# Designing a minibinder against adenosylcobinamide kinase

Our target was adenosylcobinamide kinase from Eubacteriales.

Target sequence: MVKSNDVDTAEEKVQRKNHDINNSGRKSAEEKTMILITGGAFQGKSEMAKQLYFAQENGKEPLILEGKTEEMELLKKADIILHFHLWIRSLLEEGKDPYAMTEQLLKANPRVLITMNQMGCGIVPMDAFDRKYRETVGRIGCLLAKQAQEAYLVNCGIAKRLK

Starting binder: GEEEEEELFRKLEEKMSKVTFKLGKSKDLEEFEENFKAFLELREKLKPLLDEDSRISLKKLYEVFKHKEKALKKKQ

Structure prediction before any mutation:
């Protein structure tokens, strides 16, 4: 069934997804099922992630982890990772490669729901680290959006499907 | 300490996410006003904890929800 993403809301998608469970269960082993939820701080991303999770899962409580405070091995087990941009910041602060770490995470946890703040809506930072951080978040956000089966932008409690 | 401040921010952000989600979907003025009161209280608690991007996002939310409140009052 072909779905129109331009008119769909995340809530309508959640209801149709329940109706189409059979289709999602027959994808090939190489398919990406990750979902990316973006938007500014406080826009409602965590609530949207929970709604999407429960639309896919049959009553199990999700393992929801904060990106900043958790180690890679725990994030590999998460159903929902909140604030992925903060995990990227901690990786950069530790001198790690966030691109390689993100690739490893997604390979091990290809069905995770990720929330990530939009960044760069304000003044360009003067500090070199903050500029690198801002650029890195943007680039990884694009990589996540490319790999995600679904991506959403949440503004003021309303989700718009991007893919 | 700093860990306690980060935990406080996380708890307030989760509450704000819930309130924002409800405000975005509200079609009834009474329901909206209840959640908007909660939004304003959370906003005051969050102010000392915000970075630049978070401050901008919260300001935009406030402006959008004030406009929505006005629109809902006209329908009443």
């Amino acid at each position: 069934m072909v779905k129109s993403n331009d008119v769909d809301t995340a809530e309508e998608k959640v209801q149709r997804k329940n109706h189409d469970i059979n289709n999602s269960g027959r994808k090939s082993a190489e398919e990406k099922t990750m979902i990316l939820i973006t938007g500014g701080a406080f826009q409602g991303k965590s609530e949207m992630a929970k709604q999407l999770y429960f639309a896919q899962e049959n009553g199990k409580e999700p393992l929801i982890l904060e990106g900043k405070t958790e180690e890679m091995e725990l994030l590999k087990k998460a159903d929902i990772i909140l604030h992925f941009h903060l995990w990227i910041r901690s990786l950069l602060e530790e001198g790690k490669d966030p691109y390689a770490m993100t690739e490893q995470l997604l390979k091990a946890n290809p069905r995770v729901l990720i929330t990530m703040n939009q960044m760069g809506c304000g003044i360009v930072p003067m500090d070199a680290f903050d500029r690198k951080y801002r650029e890195t978040v943007g680039r990884i956000g694009c990589l996540l959006a490319k790999q995600a089966q679904e991506a959403y932008l949440v503004n003021c409690g309303i989700a718009k499907r991007l893919k | 300490g700093e860990e306690e401040e980060e935990e406080l921010f996380r708890k307030l952000e989760e509450k704000m996410s819930k309130v924002t989600f409800k405000l975005g979907k509200s079609k009834d003025l009474e329901e909206f006003e209840e959640n908007f009161k909660a939004f304003l209280e959370l906003r005051e608690k969050l102010k000392p904890l915000l970075d630049e991007d978070s401050r901008i996002s919260l300001k935009k939310l406030y402006e959008v929800f004030k406009h929505k409140e006005k629109a809902l009052k006209k329908k009443q």

Every structure and binding effect described here was predicted by computation, and none was measured.

## 1. E52S

We began in the binder's third helix with E52S, at a glutamate that had no steady contact with the target. The mutation was predicted to be tolerated, with no clear gain, so the starting design remained the current lead. The serine only grazed target G122 and I123. Next door, binder D53 gained hydrogen bonds to the backbone of target C121 and G122, yet these brought no net advantage.

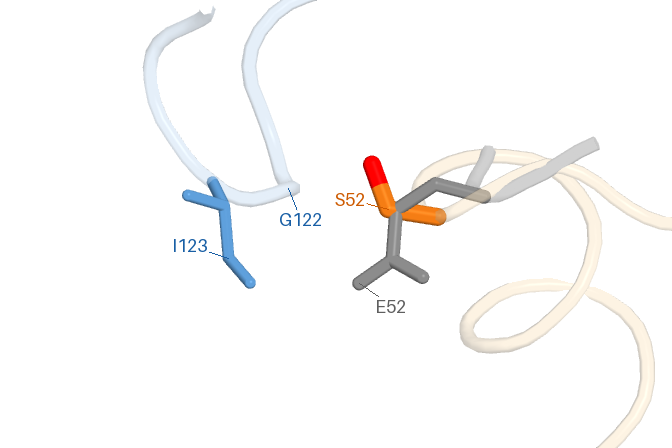
E52S beside target G122 and I123, with the old side chain in gray, the new one in orange and target residues in blue. The close-ups each come from a single predicted structure, whose polar contacts are dashed; some don't hold up in repeat predictions, and the text doesn't count them.

## 2. K25Q

Over in the first helix, K25Q replaced a lysine that just brushed target G157 and I158. The predicted effect was positive, and this variant became the current lead. The glutamine formed a hydrogen bond to the backbone of target G157. An amide is a good partner for an exposed loop backbone, so the gain probably came from turning a glancing contact into a specific one.

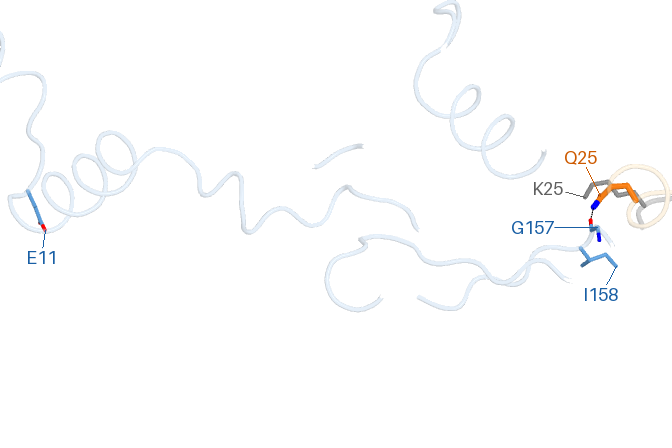
K25Q with target G157 and I158.

## 3. L46F

Binder L46, in the second helix, rested against target F42. Here the mutation was L46F, and it was computed to be unfavorable. The new ring still met F42, and binder R10 and S17 even gained polar contacts, so the contacts alone did not explain the loss. Perhaps the larger, stiffer side chain fitted less comfortably among its neighbors.

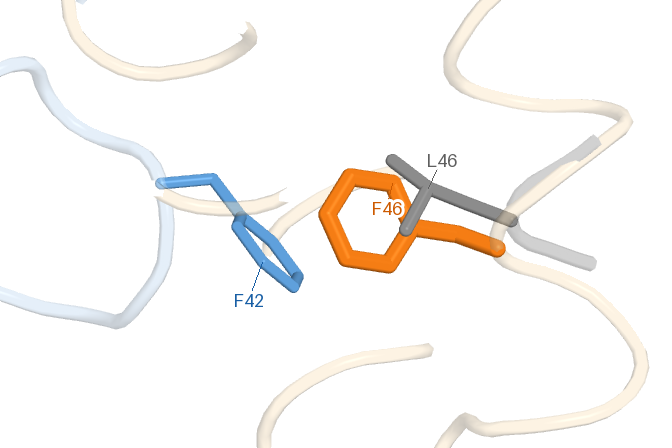
L46F with target F42.

## 4. V64K

What about V64K, in the third helix, where valine lay against target C156? The predicted effect was neutral, and we kept the current lead. Lysine maintained the contact, plausibly because its hydrocarbon stem could stand in for valine while the charged tip reached water.

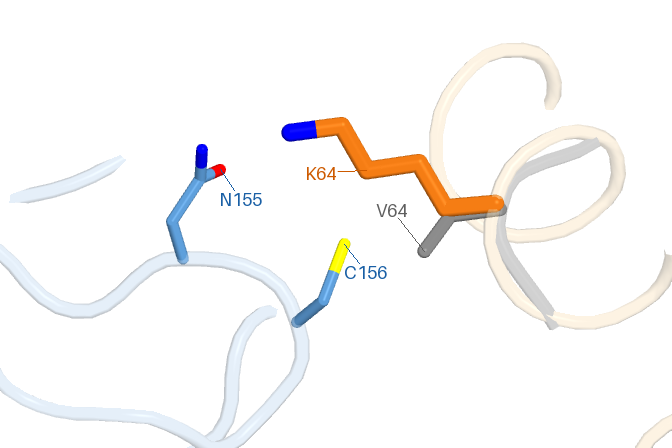
V64K with target N155 and C156.

## 5. F9T

F9T took us back to the first helix, where binder F9 leaned on target F42. This mutation was predicted to weaken binding. Threonine made no lasting contact with the target, and a new hydrogen bond from binder D53 to the backbone of target G122 did not compensate. The small side chain was probably too short to cover F42.

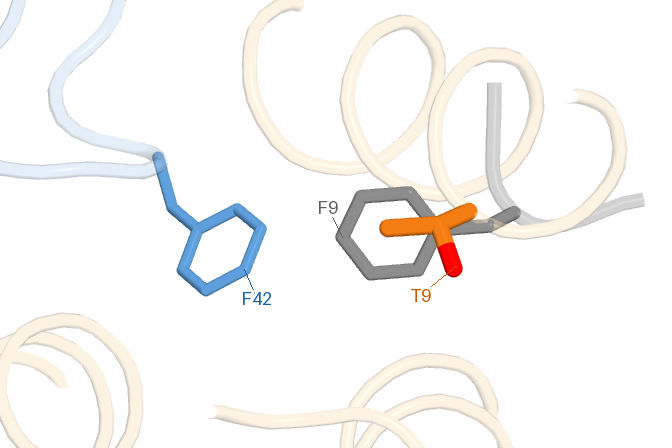
F9T with target F42.

## 6. F21Y

Farther along that helix, binder F21 lay across target E47, M48, Q51 and G157. F21Y added a hydroxyl to its ring. The mutation was predicted to be tolerated, leaving the current lead in place. Tyrosine kept the contacts with the helical residues E47, M48 and Q51 but lost G157. Apparently either ring could cover this surface, and the hydroxyl offered nothing extra.

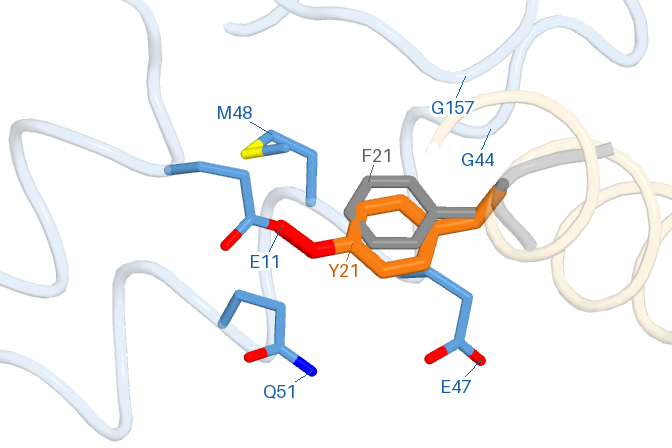
F21Y with target E47, M48, Q51 and G157.

## 7. E52R

With E52R we returned to the binder glutamate that had no stable partner on the target. This time the predicted effect was negative. Arginine reached target I123, and binder E14 gained a hydrogen bond to target S46, but binder S57 lost its hydrogen bond to target Q43. Since serine had been tolerated, the trouble probably lay in arginine's bulk or positive charge, which may have unsettled the third helix.

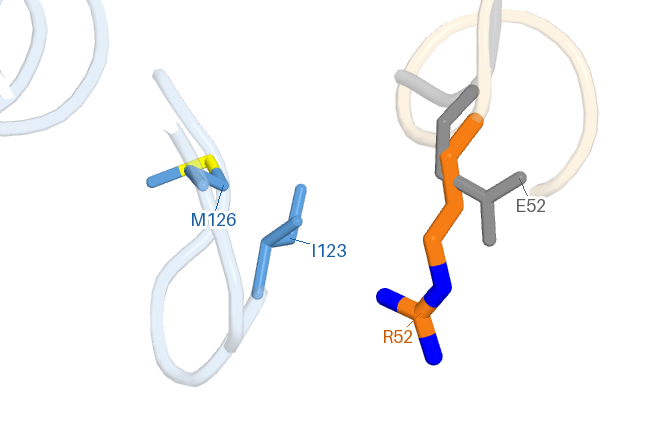
E52R with target I123 and M126.

## 8. F9R

Next came F9R, again replacing the binder phenylalanine that sat against target F42. It was predicted to destabilize the complex. Like threonine, arginine held no steady contact with the target. So length alone was not enough: the shared result suggested that this position needed a nonpolar face to lay against F42.

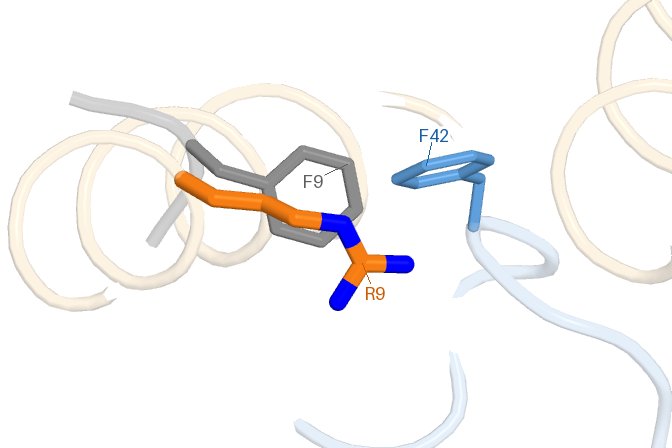
F9R with target F42.

## 9. M16Y

Binder M16, in the first helix, also touched target F42. The mutation M16Y was predicted to be severely damaging. The variant could not be placed on the target with confidence, so we had no reliable contacts to interpret. One possibility is that flexible methionine molded itself into a space that could not hold a rigid ring.

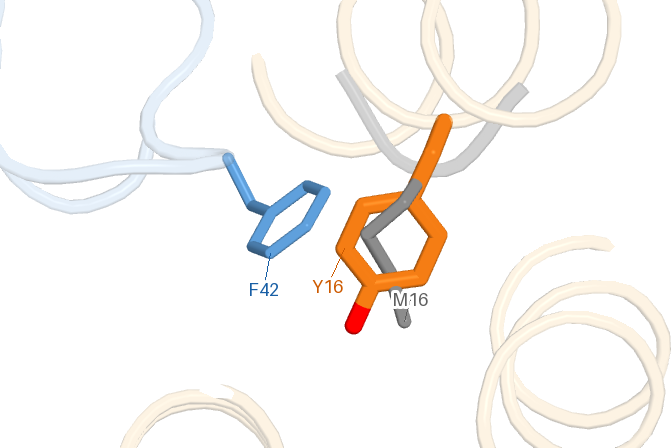
M16Y with target F42.

## 10. E13Y

One helical turn earlier, binder E13 lay against target F42 and H83 and formed a hydrogen bond with that histidine. The E13Y variant was computed to be unfavorable. Tyrosine kept both neighbors, added target A41 and made a hydrogen bond to the F42 backbone, but the bond to H83 was gone. That pairing of carboxylate and histidine may have been worth more than the added packing.

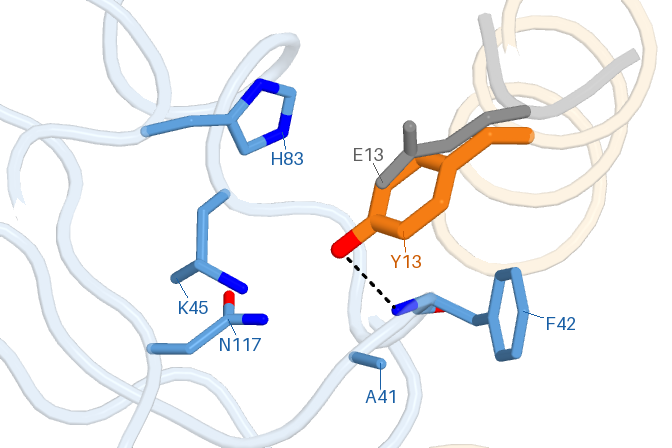
E13Y with target A41, F42 and H83.

## 11. S54E

Now to S54E, in the third helix, where the serine touched target F42. This mutation was predicted to strengthen binding, and it joined K25Q in the current lead. Glutamate lay against target A41 as well as F42. No salt bridge appeared, so the benefit may have come from the broader packing, or from glutamate's greater preference for a helix.

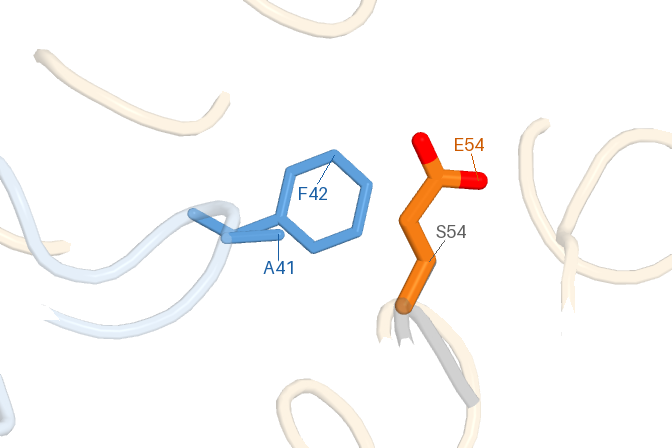
S54E with target A41 and F42.

## 12. K60Q

K60Q removed a positive charge from the third helix, at a lysine with no regular target contact. The predicted effect was neutral, and the mutation was not carried forward. Glutamine found no steady partner either, which probably explained why the exchange mattered so little.

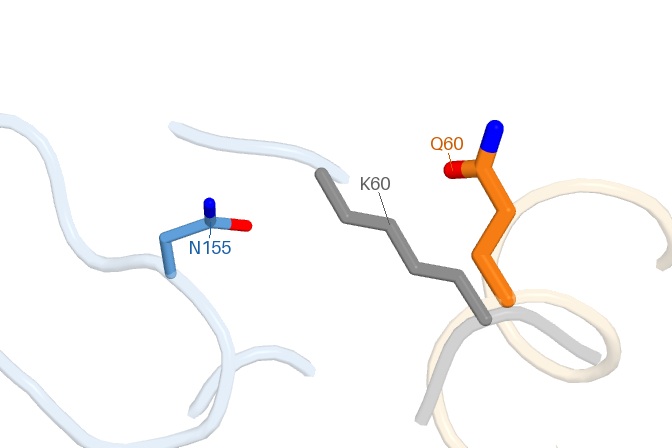
K60Q near target N155.

## 13. S17G

Binder S17, in the first helix, made a hydrogen bond to target S46, and S17G removed its side chain altogether. The mutation was predicted to be advantageous, so the current lead now carried K25Q, S54E and S17G.

Glycine only skimmed target F42, G44 and E47. Elsewhere, binder D53 gained a hydrogen bond to the backbone of target C121, while binder F21 lost contact with target Q51. Glycine usually costs a helix some stability, but here the freed space may have let the binder settle better against the target.

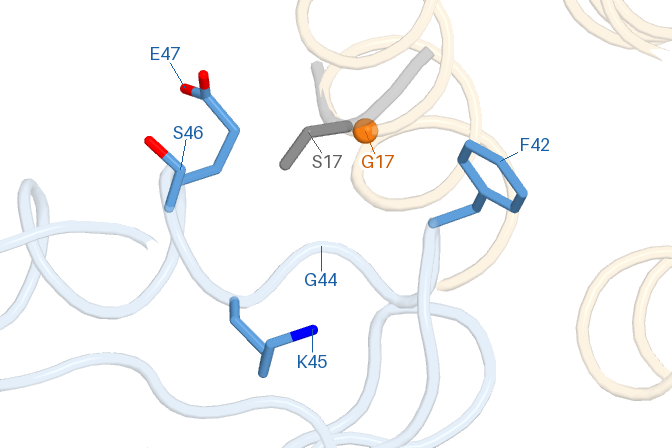
S17G with target F42, G44, S46 and E47.

## 14. E54K

E54K reversed the charge of the binder glutamate lying against target A41 and F42. The predicted effect was negative. Lysine touched the same residues, but hydrogen bonds disappeared elsewhere: from binder E13 to target H83, from binder D53 to the target C121 backbone, and from binder S57 to the target A41 backbone. Lysine is also long and helix-friendly, so those traits could not be the whole story. Glutamate's charge or shape may have helped keep the interface aligned.

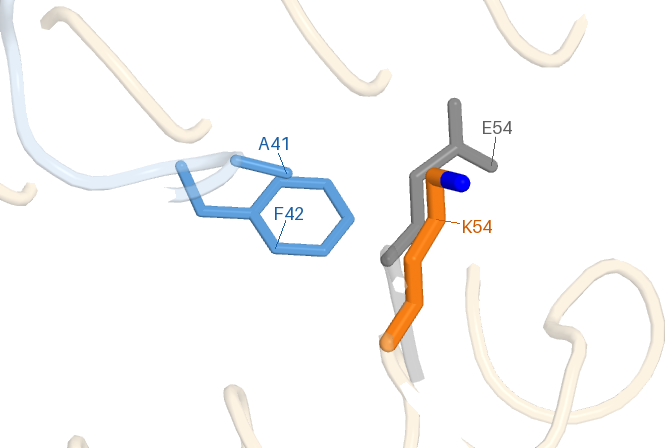
E54K with target A41 and F42.

## 15. V64H

We revisited binder V64, the valine against target C156, with V64H. This was predicted to be tolerated, and the current lead stayed as it was. Histidine preserved the contact, just as lysine had. With such different side chains serving about equally well, the position seemed to ask for little beyond touching C156.

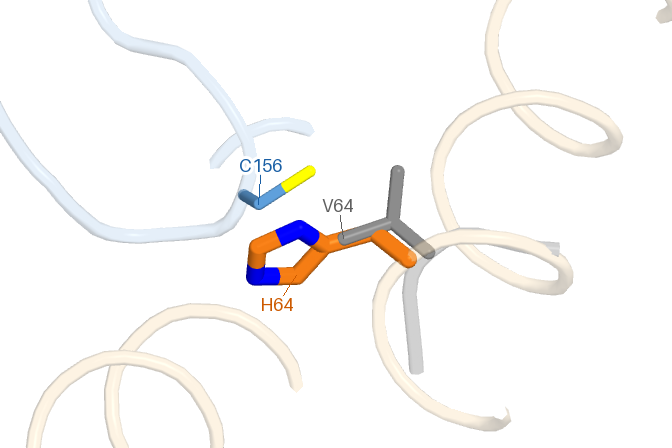
V64H with target C156.

## 16. E13Y

E13Y came up again, now in a binder carrying S54E and S17G, where E13 still touched target F42 and hydrogen-bonded to target H83. The mutation was predicted to weaken binding here too. Tyrosine lay against target A41, F42 and H83, this time with a hydrogen bond to target N117, while binder F9 lost its contact with F42. Once more, a different polar partner did not seem to replace the bond to H83.

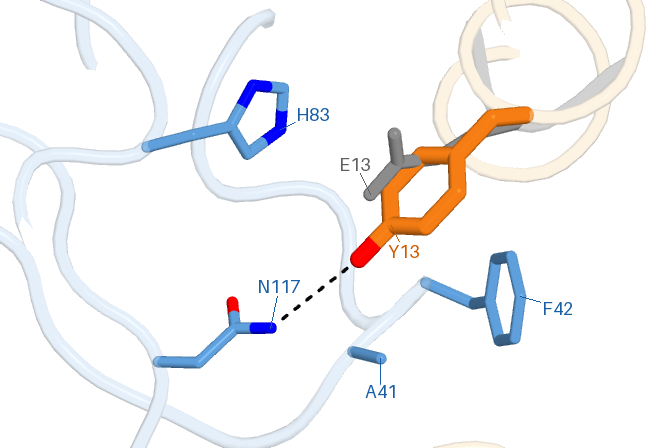
E13Y with target A41, F42, H83 and N117.

## 17. E13M

E13M offered a flexible, nonpolar replacement for that same glutamate beside target F42 and H83. It was computed to be unfavorable. Methionine kept the packing against both but made no hydrogen bond to the histidine. Every replacement at this position had lost that bond, which made it the likeliest reason glutamate was preferred.

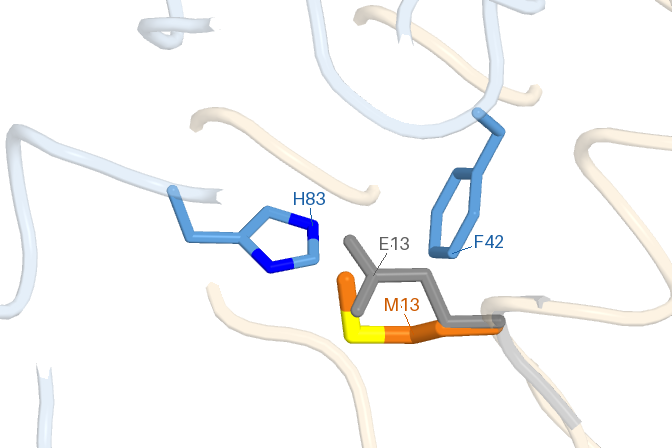
E13M with target F42 and H83.

## 18. D53I

In the current lead, binder D53 of the third helix touched target M119 and formed hydrogen bonds to the backbone of target G120 and C121. D53I was predicted to destabilize the complex greatly. Isoleucine made no steady target contact, and the binder shifted. Binder L46 lost target F42, binder E54 lost target A41, and binder S57 lost its hydrogen bond to the A41 backbone. The aspartate had probably anchored this helix by accepting hydrogen bonds from backbone NH groups, which a hydrocarbon side chain cannot do.

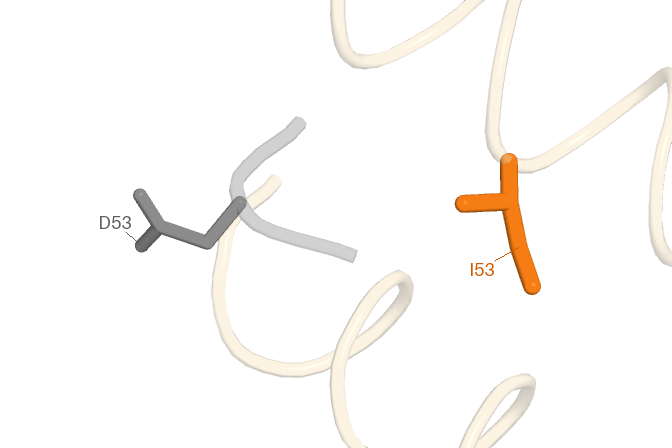
D53I, with the old binder laid onto the new pose and no target residue close enough to be drawn.

## 19. G24A

G24A added a methyl group in the first helix, where glycine came lightly against target C156, G157 and I158. The mutation was predicted to be damaging. Alanine pressed on G157, and neighboring binder Q25 lost its hydrogen bond to that residue's backbone. Binder T20 also lost its packing against target F42. Binder F21 regained target Q51 and the binder S57 backbone bonded to target Q43, but evidently this was not enough. Even a methyl may have held the helix too far from the loop.

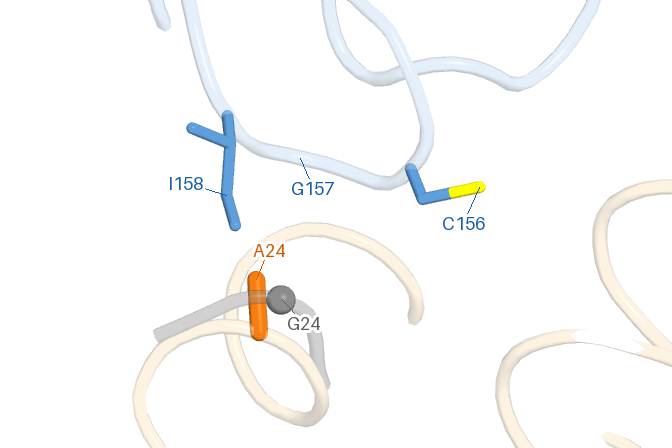
G24A with target C156, G157 and I158.

## The final design and what the target wants

The best design carried S17G, K25Q and S54E. Together they were predicted to strengthen binding greatly over the start, with a confidently modelled interface.

Final binder: GEEEEEELFRKLEEKMGKVTFKLGQSKDLEEFEENFKAFLELREKLKPLLDEDERISLKKLYEVFKHKEKALKKKQ

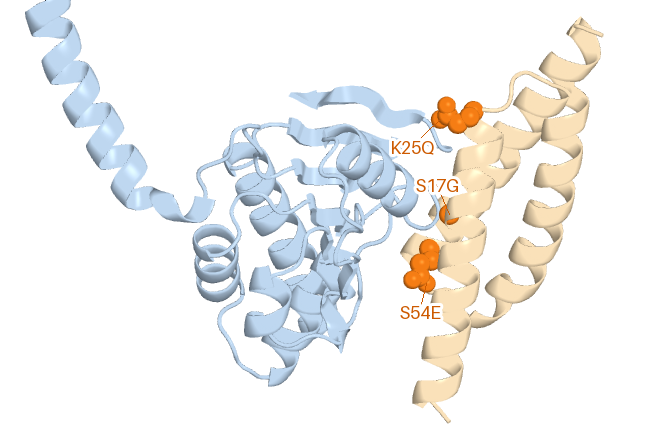
The final complex, with the target in pale blue, the binder in pale orange and side chains that differ from the start as orange spheres.

So what did the predictions favor? At the center, they favored nonpolar packing around target F42, supplied by binder F9, M16, L46, L50, L58 and L61. Fit mattered: polar replacements at binder position 9 and aromatic rings at 16 or 46 were unfavorable. Nearby, binder position 21 accepted phenylalanine or tyrosine against target E47 and M48.

Around that core, they favored specific polar partners: binder E13 for target H83, binder D53 for the backbone of target G120 and C121, and binder Q25 for the backbone of target G157. Binder T20 and S57 also hydrogen-bonded to the target's A41 to Q43 loop, and binder E6 formed a salt bridge with target K68, though these positions were never varied. At binder position 54, glutamate was preferred to serine or lysine.

Finally, the predictions favored glycine at binder positions 17 and 24, where the first helix passed close to the target, and left some freedom at 60 and 64. They argued against arginine at binder position 52, and against trading the hydrogen bonds of binder E13 or D53 for a more hydrophobic side chain.